The target is a trafficking protein particle complex subunit from flowering plants (Mesangiospermae): MIVCIAVVGHQNNPLYIQSFTEADDALKLHHIVHCSLDVVDERVNNPKKSGPMLNETFLGLLYPTENYKVYGYLTNTKVKFILVTTDLDVRDADVRNFFRRFHSAYLDAVSNPFHVPGKKITSKTFAERVTNIVKSVSFHTTG

The starting design is a helical minibinder of 92 residues: SREVRERGKKVLKINRGKFDEDIERHSKLFGPLIRSKRRREEMRRGMLAGQEYLLEEYKERILRGEVNDDLTAHLFHDVRKARMAVIKKYLQ

Folding the sequences together gives this model.
């Protein structure tokens, strides 16, 4: 189950973040997202570990915990998407599919003429699309 | 109200706990790059000072019940940014 999705700018500034859990768990999820930025920065700035530069779009698993998996995605404009899921058996292919759909929603939101480039995303339509994508995602699990 | 302020105090305590964890994590990650024990301790104190300054800057908004995803994201961003600036100072 997807519990948090975030869009983070090139300077690690938050552009969008939404949790899908109770308020007390939301603080934990925000912390997890911001901790994962250390991993993203290492992968982007360390060419010895960044063999997938030609595939900079999917960063893979960033930060495993006992209760969560954290995945990253990097756009060609260096905007970062962070996904937090409680599905510990999720496949990389399914996460890639989620990011492809999420990236499309992001592009529509930032292509809106009323959106200010580099600023946070305030579109209600984007928030609704994100919620619908999250609800429609069925990650394959073993249990 | 009193109920709102008590909830805000809980939020402040939880946030401080998470930021304290981050100081420990970053101290373990970057501390070995700093050979002087005195400079490592100075760095740790600087990270804590920046964290507490920013918690105070956000305190009244949190106590008024203005906690949401946007405020939380900006608080975490500001605190991390301040911590990284301190680390950069001591790695030079």
């Amino acid at each position: 189950m997807i519990v948090c999705i975030a869009v983070v700018g090139h300077q690690n500034n938050p552009l969008y973040i939404q949790s899908f859990t109770e308020a007390d768990d939301a603080l934990k999820l925000h912390h997890i997202v911001h901790c994962s930025l250390d991993v993203v920065d290492e992968r982007v700035n360390n060419p010895k570990k960044s063999g997938p530069m030609l595939n900079e779009t999917f960063l893979g698993l960033l930060y495993p915990t006992e209760n969560y998996k954290v995945y990253g995605y990097l756009t060609n404009t260096k905007v970062k998407f962070i996904l937090v899921t409680t599905d510990l058996d999720v496949r990389d292919a399914d996460v890639r599919n989620f990011f492809r759909r999420f990236h499309s929603a992001y592009l529509d939101a930032v292509s809106n003429p009323f959106h200010v480039p580099g600023k946070k995303i305030t579109s209600k339509t984007f928030a609704e699309r994100v919620t619908n994508i999250v609800k429609s995602v069925s990650f394959h699990t073993t249990g | 109200s009193r109920e709102v302020r008590e909830r805000g105090k809980k939020v402040l305590k939880i946030n401080r706990g998470k930021f304290d964890e981050d100081i420990e994590r970053h101290s373990k990650l970057f501390g070995p790059l700093i050979r002087s024990k005195r400079r490592r301790e100075e760095m740790r104190r600087g990270m804590l000072a920046g964290q507490e300054y920013l918690l105070e800057e956000y305190k009244e908004r949190i106590l008024r019940g203005e906690v949401n995803d946007d405020l939380t994201a900006h608080l975490f961003h500001d605190v991390r940014k301040a911590r990284m600036a301190v680390i950069k100072k001591y790695l030079q």

The site centres on a target helix running through Ala26 to Asp41, whose surface mixes nonpolar side chains, histidines and charged residues. Beside it lie a strand (Ile17 to Ser19), a loop (Gln11 to Pro14) and, on another loop, Lys120. Every structure and outcome here is computed, and none is measured.

Each mutant is made from the best design so far and compared with it. At first that is the starting design, which cannot be placed reliably on the target.

The first mutation, I14F, puts an aromatic ring in place of a branched side chain on binder helix 1, where Ile14 has no assignable contacts. After I14F, the binder is predicted to lose affinity relative to the starting design. Its placement is still uncertain, so no contact explains the loss, and Ile14 stays.

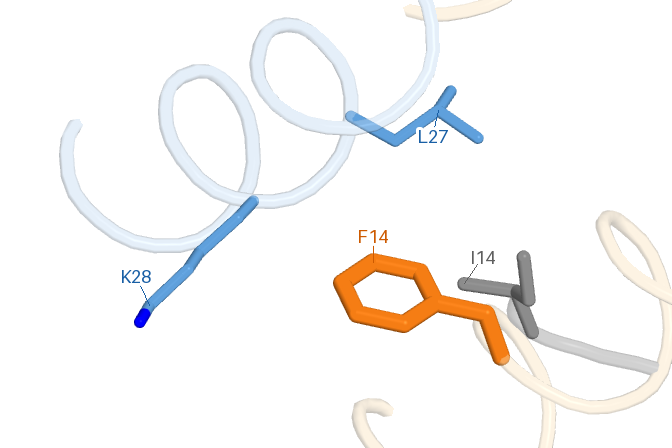
Close-up of I14F with target Leu27 and Lys28, showing the old side chain in gray, the new one in orange and the target's residues in blue. Here and below, any dashes link polar atoms that lie close in one sampled model; the description keeps to bonds found in a majority of the models.

R25V exchanges a long, positively charged residue on helix 1, also without a defined partner, for a short nonpolar one. The predicted call is reduced binding. The mutant has no dependable pose to interpret, though valine's generally poor fit in helices may play a part.

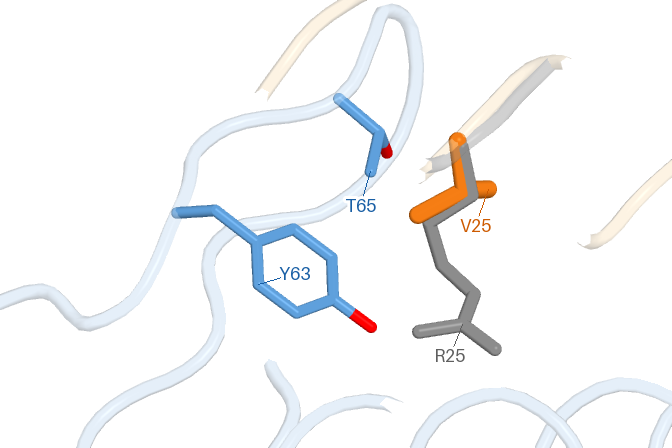
R25V with target Tyr63 and Thr65, the old binder laid onto the new pose.

K18T replaces Lys18 of helix 1, whose contacts are likewise unresolved, with a small polar residue. The K18T mutant shows reduced binding in the prediction. Threonine gives up both reach and charge, but with the binder's position in doubt, neither can be singled out.

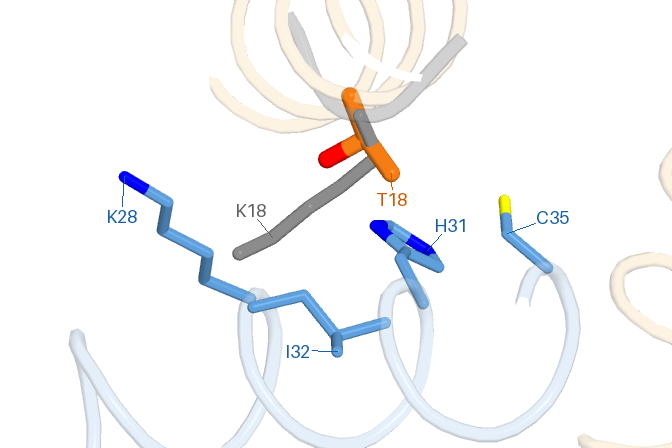
K18T with target Lys28, His31, Ile32 and Cys35, the old binder laid onto the new pose.

V11W brings the largest aromatic side chain to helix 1, where Val11 has no established contact. The mutation seems to diminish computed affinity. The complex remains poorly defined and offers no structural reason.

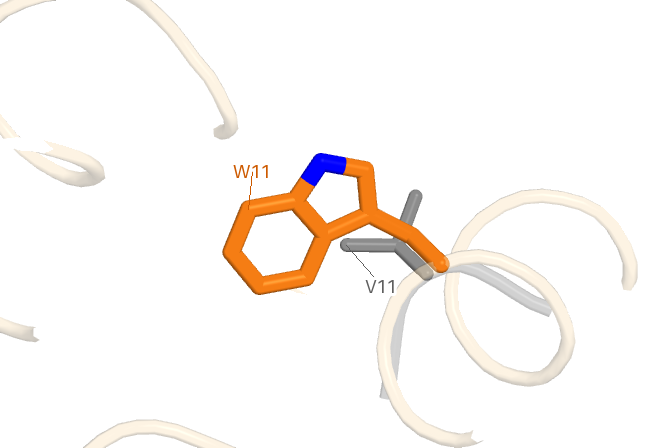
V11W, the old binder laid onto the new pose, with no target residue close enough to draw.

D69E lengthens an acidic side chain on binder helix 3 by one carbon; the partners of Asp69 are unknown at this stage. In silico, the mutant's affinity declines relative to the starting design. Keeping the charge is evidently not enough, although the geometry is too uncertain to say why.

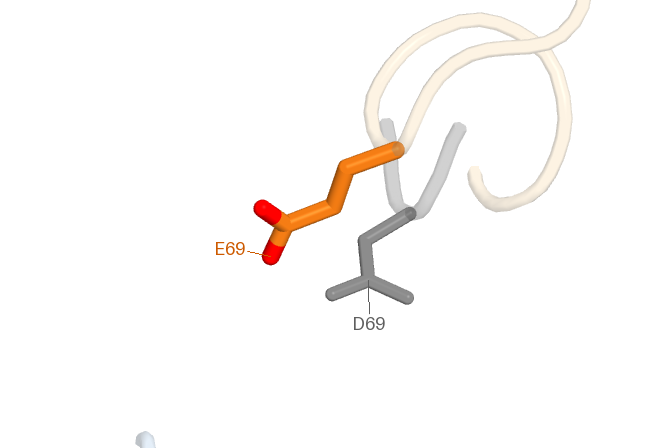
D69E, the old binder laid onto the new pose, with no target residue near enough to be shown.

T72L swaps Thr72, a small polar residue on helix 3 with no assigned contacts, for leucine. After T72L, the binder shows a large predicted gain in affinity. It now takes up a well-defined pose, with Leu72 resting against target Ala26, Leu27 and His30. Leucine probably covers this largely nonpolar patch better than threonine can, and it also favors a helical backbone. T72L is carried forward, and the contacts of other binder residues can now be read.

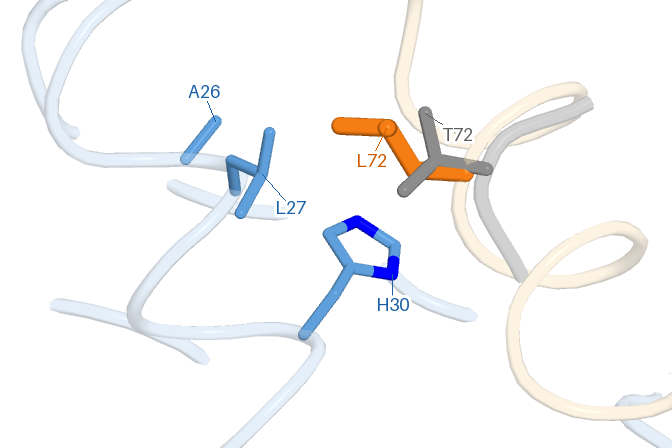
T72L with target Ala26, Leu27 and His30.

K18S shortens binder Lys18, which in this design lies against target His31. The predicted call is sharply reduced binding, and the pose becomes unreliable again. Lysine offers a long hydrocarbon stem as well as a charge. Since threonine also fares poorly here, a reasonable inference is that the position needs enough length to reach the target helix.

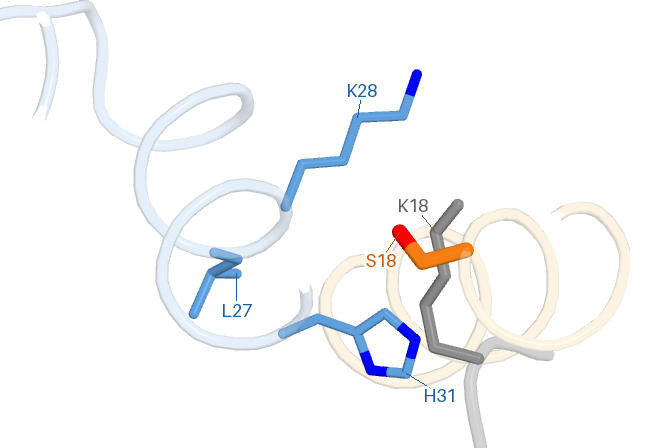
K18S with target Leu27, Lys28 and His31.

H26N alters binder His26, which hydrogen-bonds to target Asp38. The H26N mutant shows much weaker modelled binding and has no settled position on the target. Asparagine can donate a hydrogen bond too, but it is shorter and may fail to bring its donor to the carboxylate.

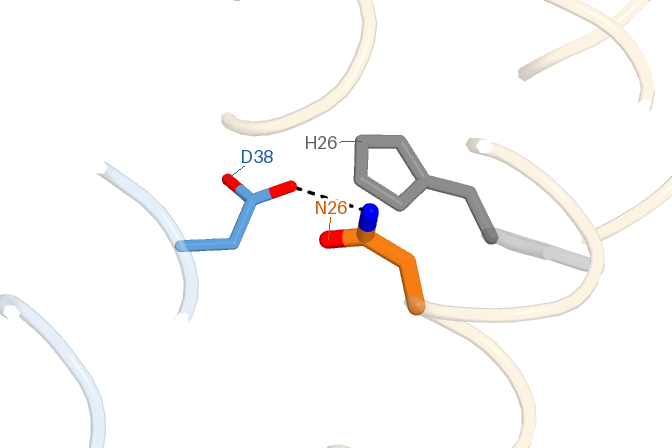
H26N with target Asp38.

F76D puts a small acid in place of binder Phe76, whose ring lies against target Leu27, His30, His31 and His34. F76D seems to diminish predicted affinity severely, and a clear binding mode is lost. The likely cost is twofold: a broad packing surface disappears, and a charge arrives where it would be partly shielded from water.

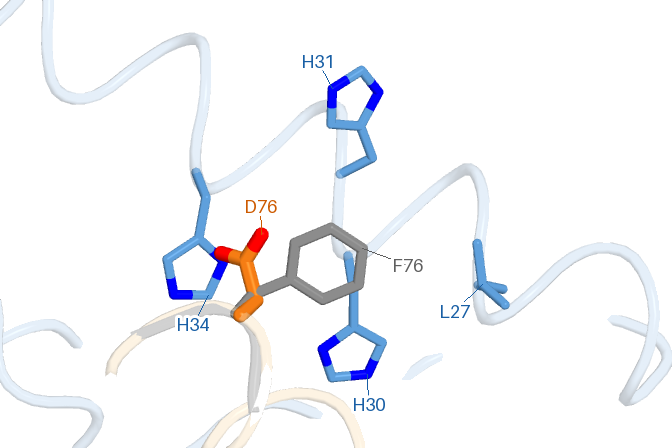
F76D laid onto the earlier design's pose, with target Leu27, His30, His31 and His34.

D22Q replaces binder Asp22, a hydrogen-bond partner of target His31, with a longer, neutral amide. In silico, affinity declines relative to the best design so far. The binder still has a defined pose, and Gln22 touches target His31 and Cys35, but the hydrogen bond is gone. The new packing apparently does not repay the loss of that polar interaction.

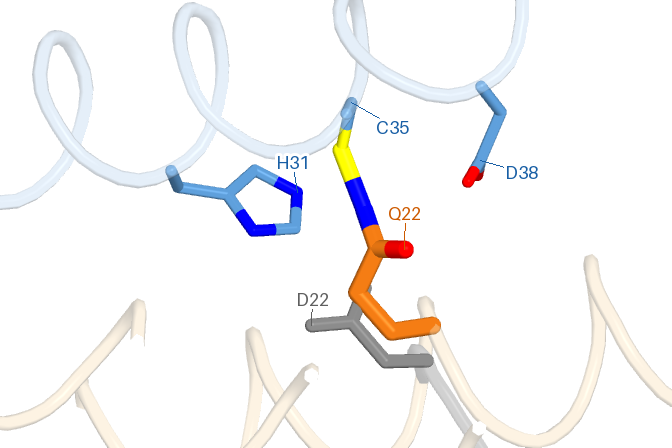
D22Q with target His31, Cys35 and Asp38.

D69H returns to binder Asp69, which now sits against target Ile17, Gln18, Ser19 and His30. It hydrogen-bonds to both the backbone and the side chain of Ser19, and to His30. After D69H, the binder is expected to suffer a large loss in affinity, and it can no longer be placed with confidence. A bulky ring probably cannot reproduce bonds arranged around a compact carboxylate.

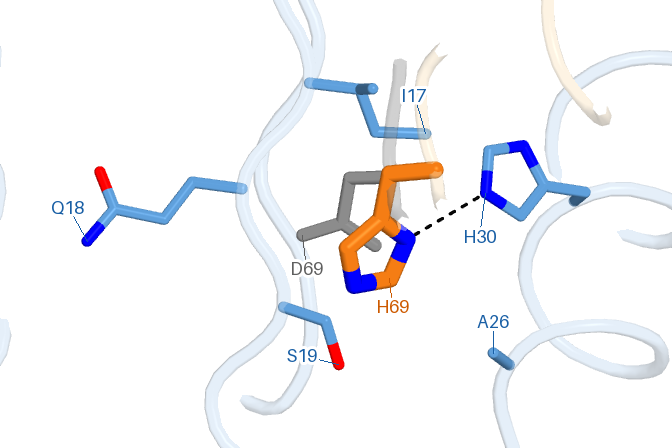
D69H with target Ile17, Gln18, Ser19, Ala26 and His30.

D69N keeps the size of the same aspartate, the partner of target Ser19 and His30, while turning its acid into an amide. The predicted call is greatly reduced binding, again without a trustworthy pose. Asparagine removes the charge and replaces an acceptor oxygen with a donor group. Taken with the glutamate and histidine mutants, this suggests that the position needs both the carboxylate and the short reach of aspartate.

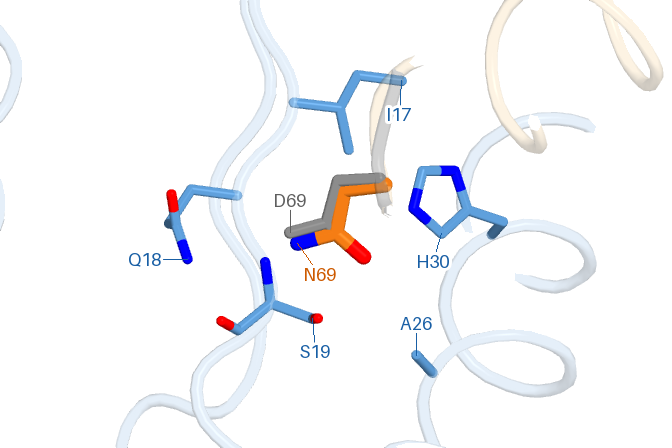
D69N laid onto the earlier design's pose, with target Ile17, Gln18, Ser19, Ala26 and His30.

H74D introduces an acid on helix 3, where binder His74 only grazes target Pro14 and Lys120. The H74D mutant shows improved predicted binding. Asp74 forms a salt bridge with Lys120, while binder Asp70 gives up its own bridge to that lysine. Because the lysine changes partners, the benefit may come from a better-placed pair or from more negative charge nearby. H74D joins T72L in the best design so far.

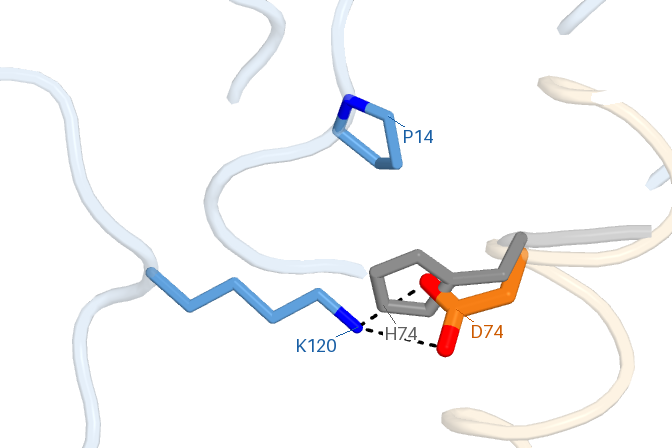
H74D with target Pro14 and Lys120.

K18F places an aromatic ring at binder position 18, where lysine leans on target His31. K18F seems to enhance computed affinity. Phe18 keeps the His31 contact and extends to target Leu27 and Lys28, and binder Val11 now meets Leu27 as well. Alongside the serine and threonine results, this suggests that the position rewards nonpolar bulk and can do without the positive charge. K18F is carried forward.

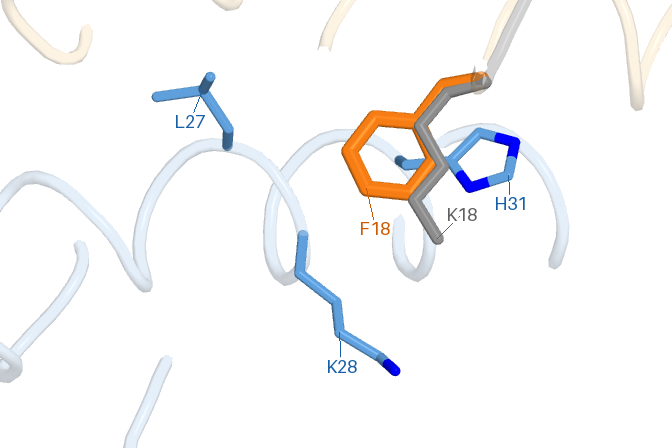
K18F with target Leu27, Lys28 and His31.

H26Y substitutes a larger ring bearing a hydroxyl for binder His26, still hydrogen-bonded to target Asp38. In silico, the mutant's affinity falls far below that of the best design so far, and its pose is uncertain. Tyrosine may overshoot where asparagine falls short, so both results fit a need for a donor at just the distance histidine provides.

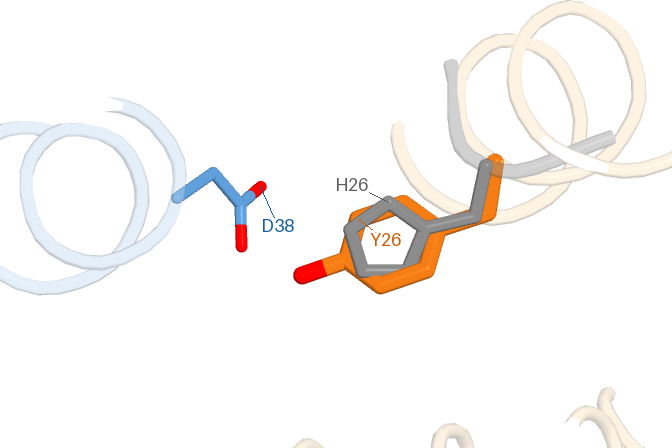
H26Y laid onto the earlier design's pose, with target Asp38.

N15M gives helix 1 a flexible nonpolar side chain in place of Asn15, which makes only glancing contact with target Leu27. After N15M, predicted affinity is about level with the best design so far. Met15 does pack against Leu27, but other binder residues already cover that leucine, perhaps leaving little to gain. The mutation is not kept.

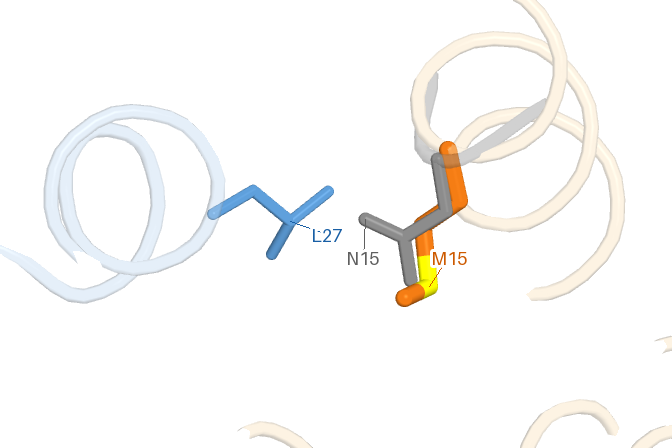
N15M with target Leu27.

The best design overall is K18F/T72L/H74D, which has a confidently modelled interface and is predicted to bind far better than the start: SREVRERGKKVLKINRGFFDEDIERHSKLFGPLIRSKRRREEMRRGMLAGQEYLLEEYKERILRGEVNDDLLADLFHDVRKARMAVIKKYLQ

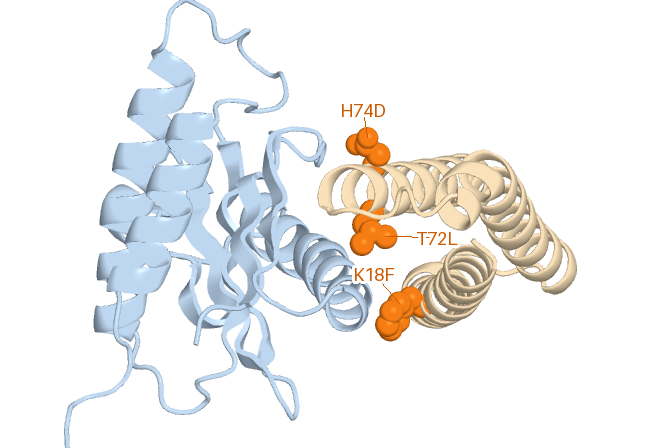
The whole final complex, with the target in pale blue, the binder in pale orange and the side chains of K18F/T72L/H74D as orange spheres.

For this target, the predictions favor a binder that covers the helix surface from Ala26 to His34 with sizeable nonpolar side chains: leucine at binder position 72 and phenylalanine at 18 and 76, with Val11 and Ile14 closing around target Leu27. Around that core they favor closely fitted polar partners. Binder Asp69 bonds to target Ser19 and His30, binder Asp22 to target His31, and binder His26 to target Asp38, while an aspartate at position 74 pairs with target Lys120.

In the final model, binder Arg25 and Arg80 both form salt bridges with target Asp38, and Arg80 also reaches Asp41. Binder Ala73 and His77 sit against the target loop around Pro14. The roles of positions 73, 77 and 80 rest on modelled contacts alone, since no mutant tests them.

The predictions disfavor small polar residues at binder position 18, an acid in place of Phe76, large aromatics at 11 and 14, and valine at 25, though the results at 11, 14 and 25 come from designs without a reliable pose. They also disfavor every replacement tried for Asp22, His26 and Asp69, including those that look conservative. Extra nonpolar contact from position 15, where the target is already covered, brings no clear predicted benefit.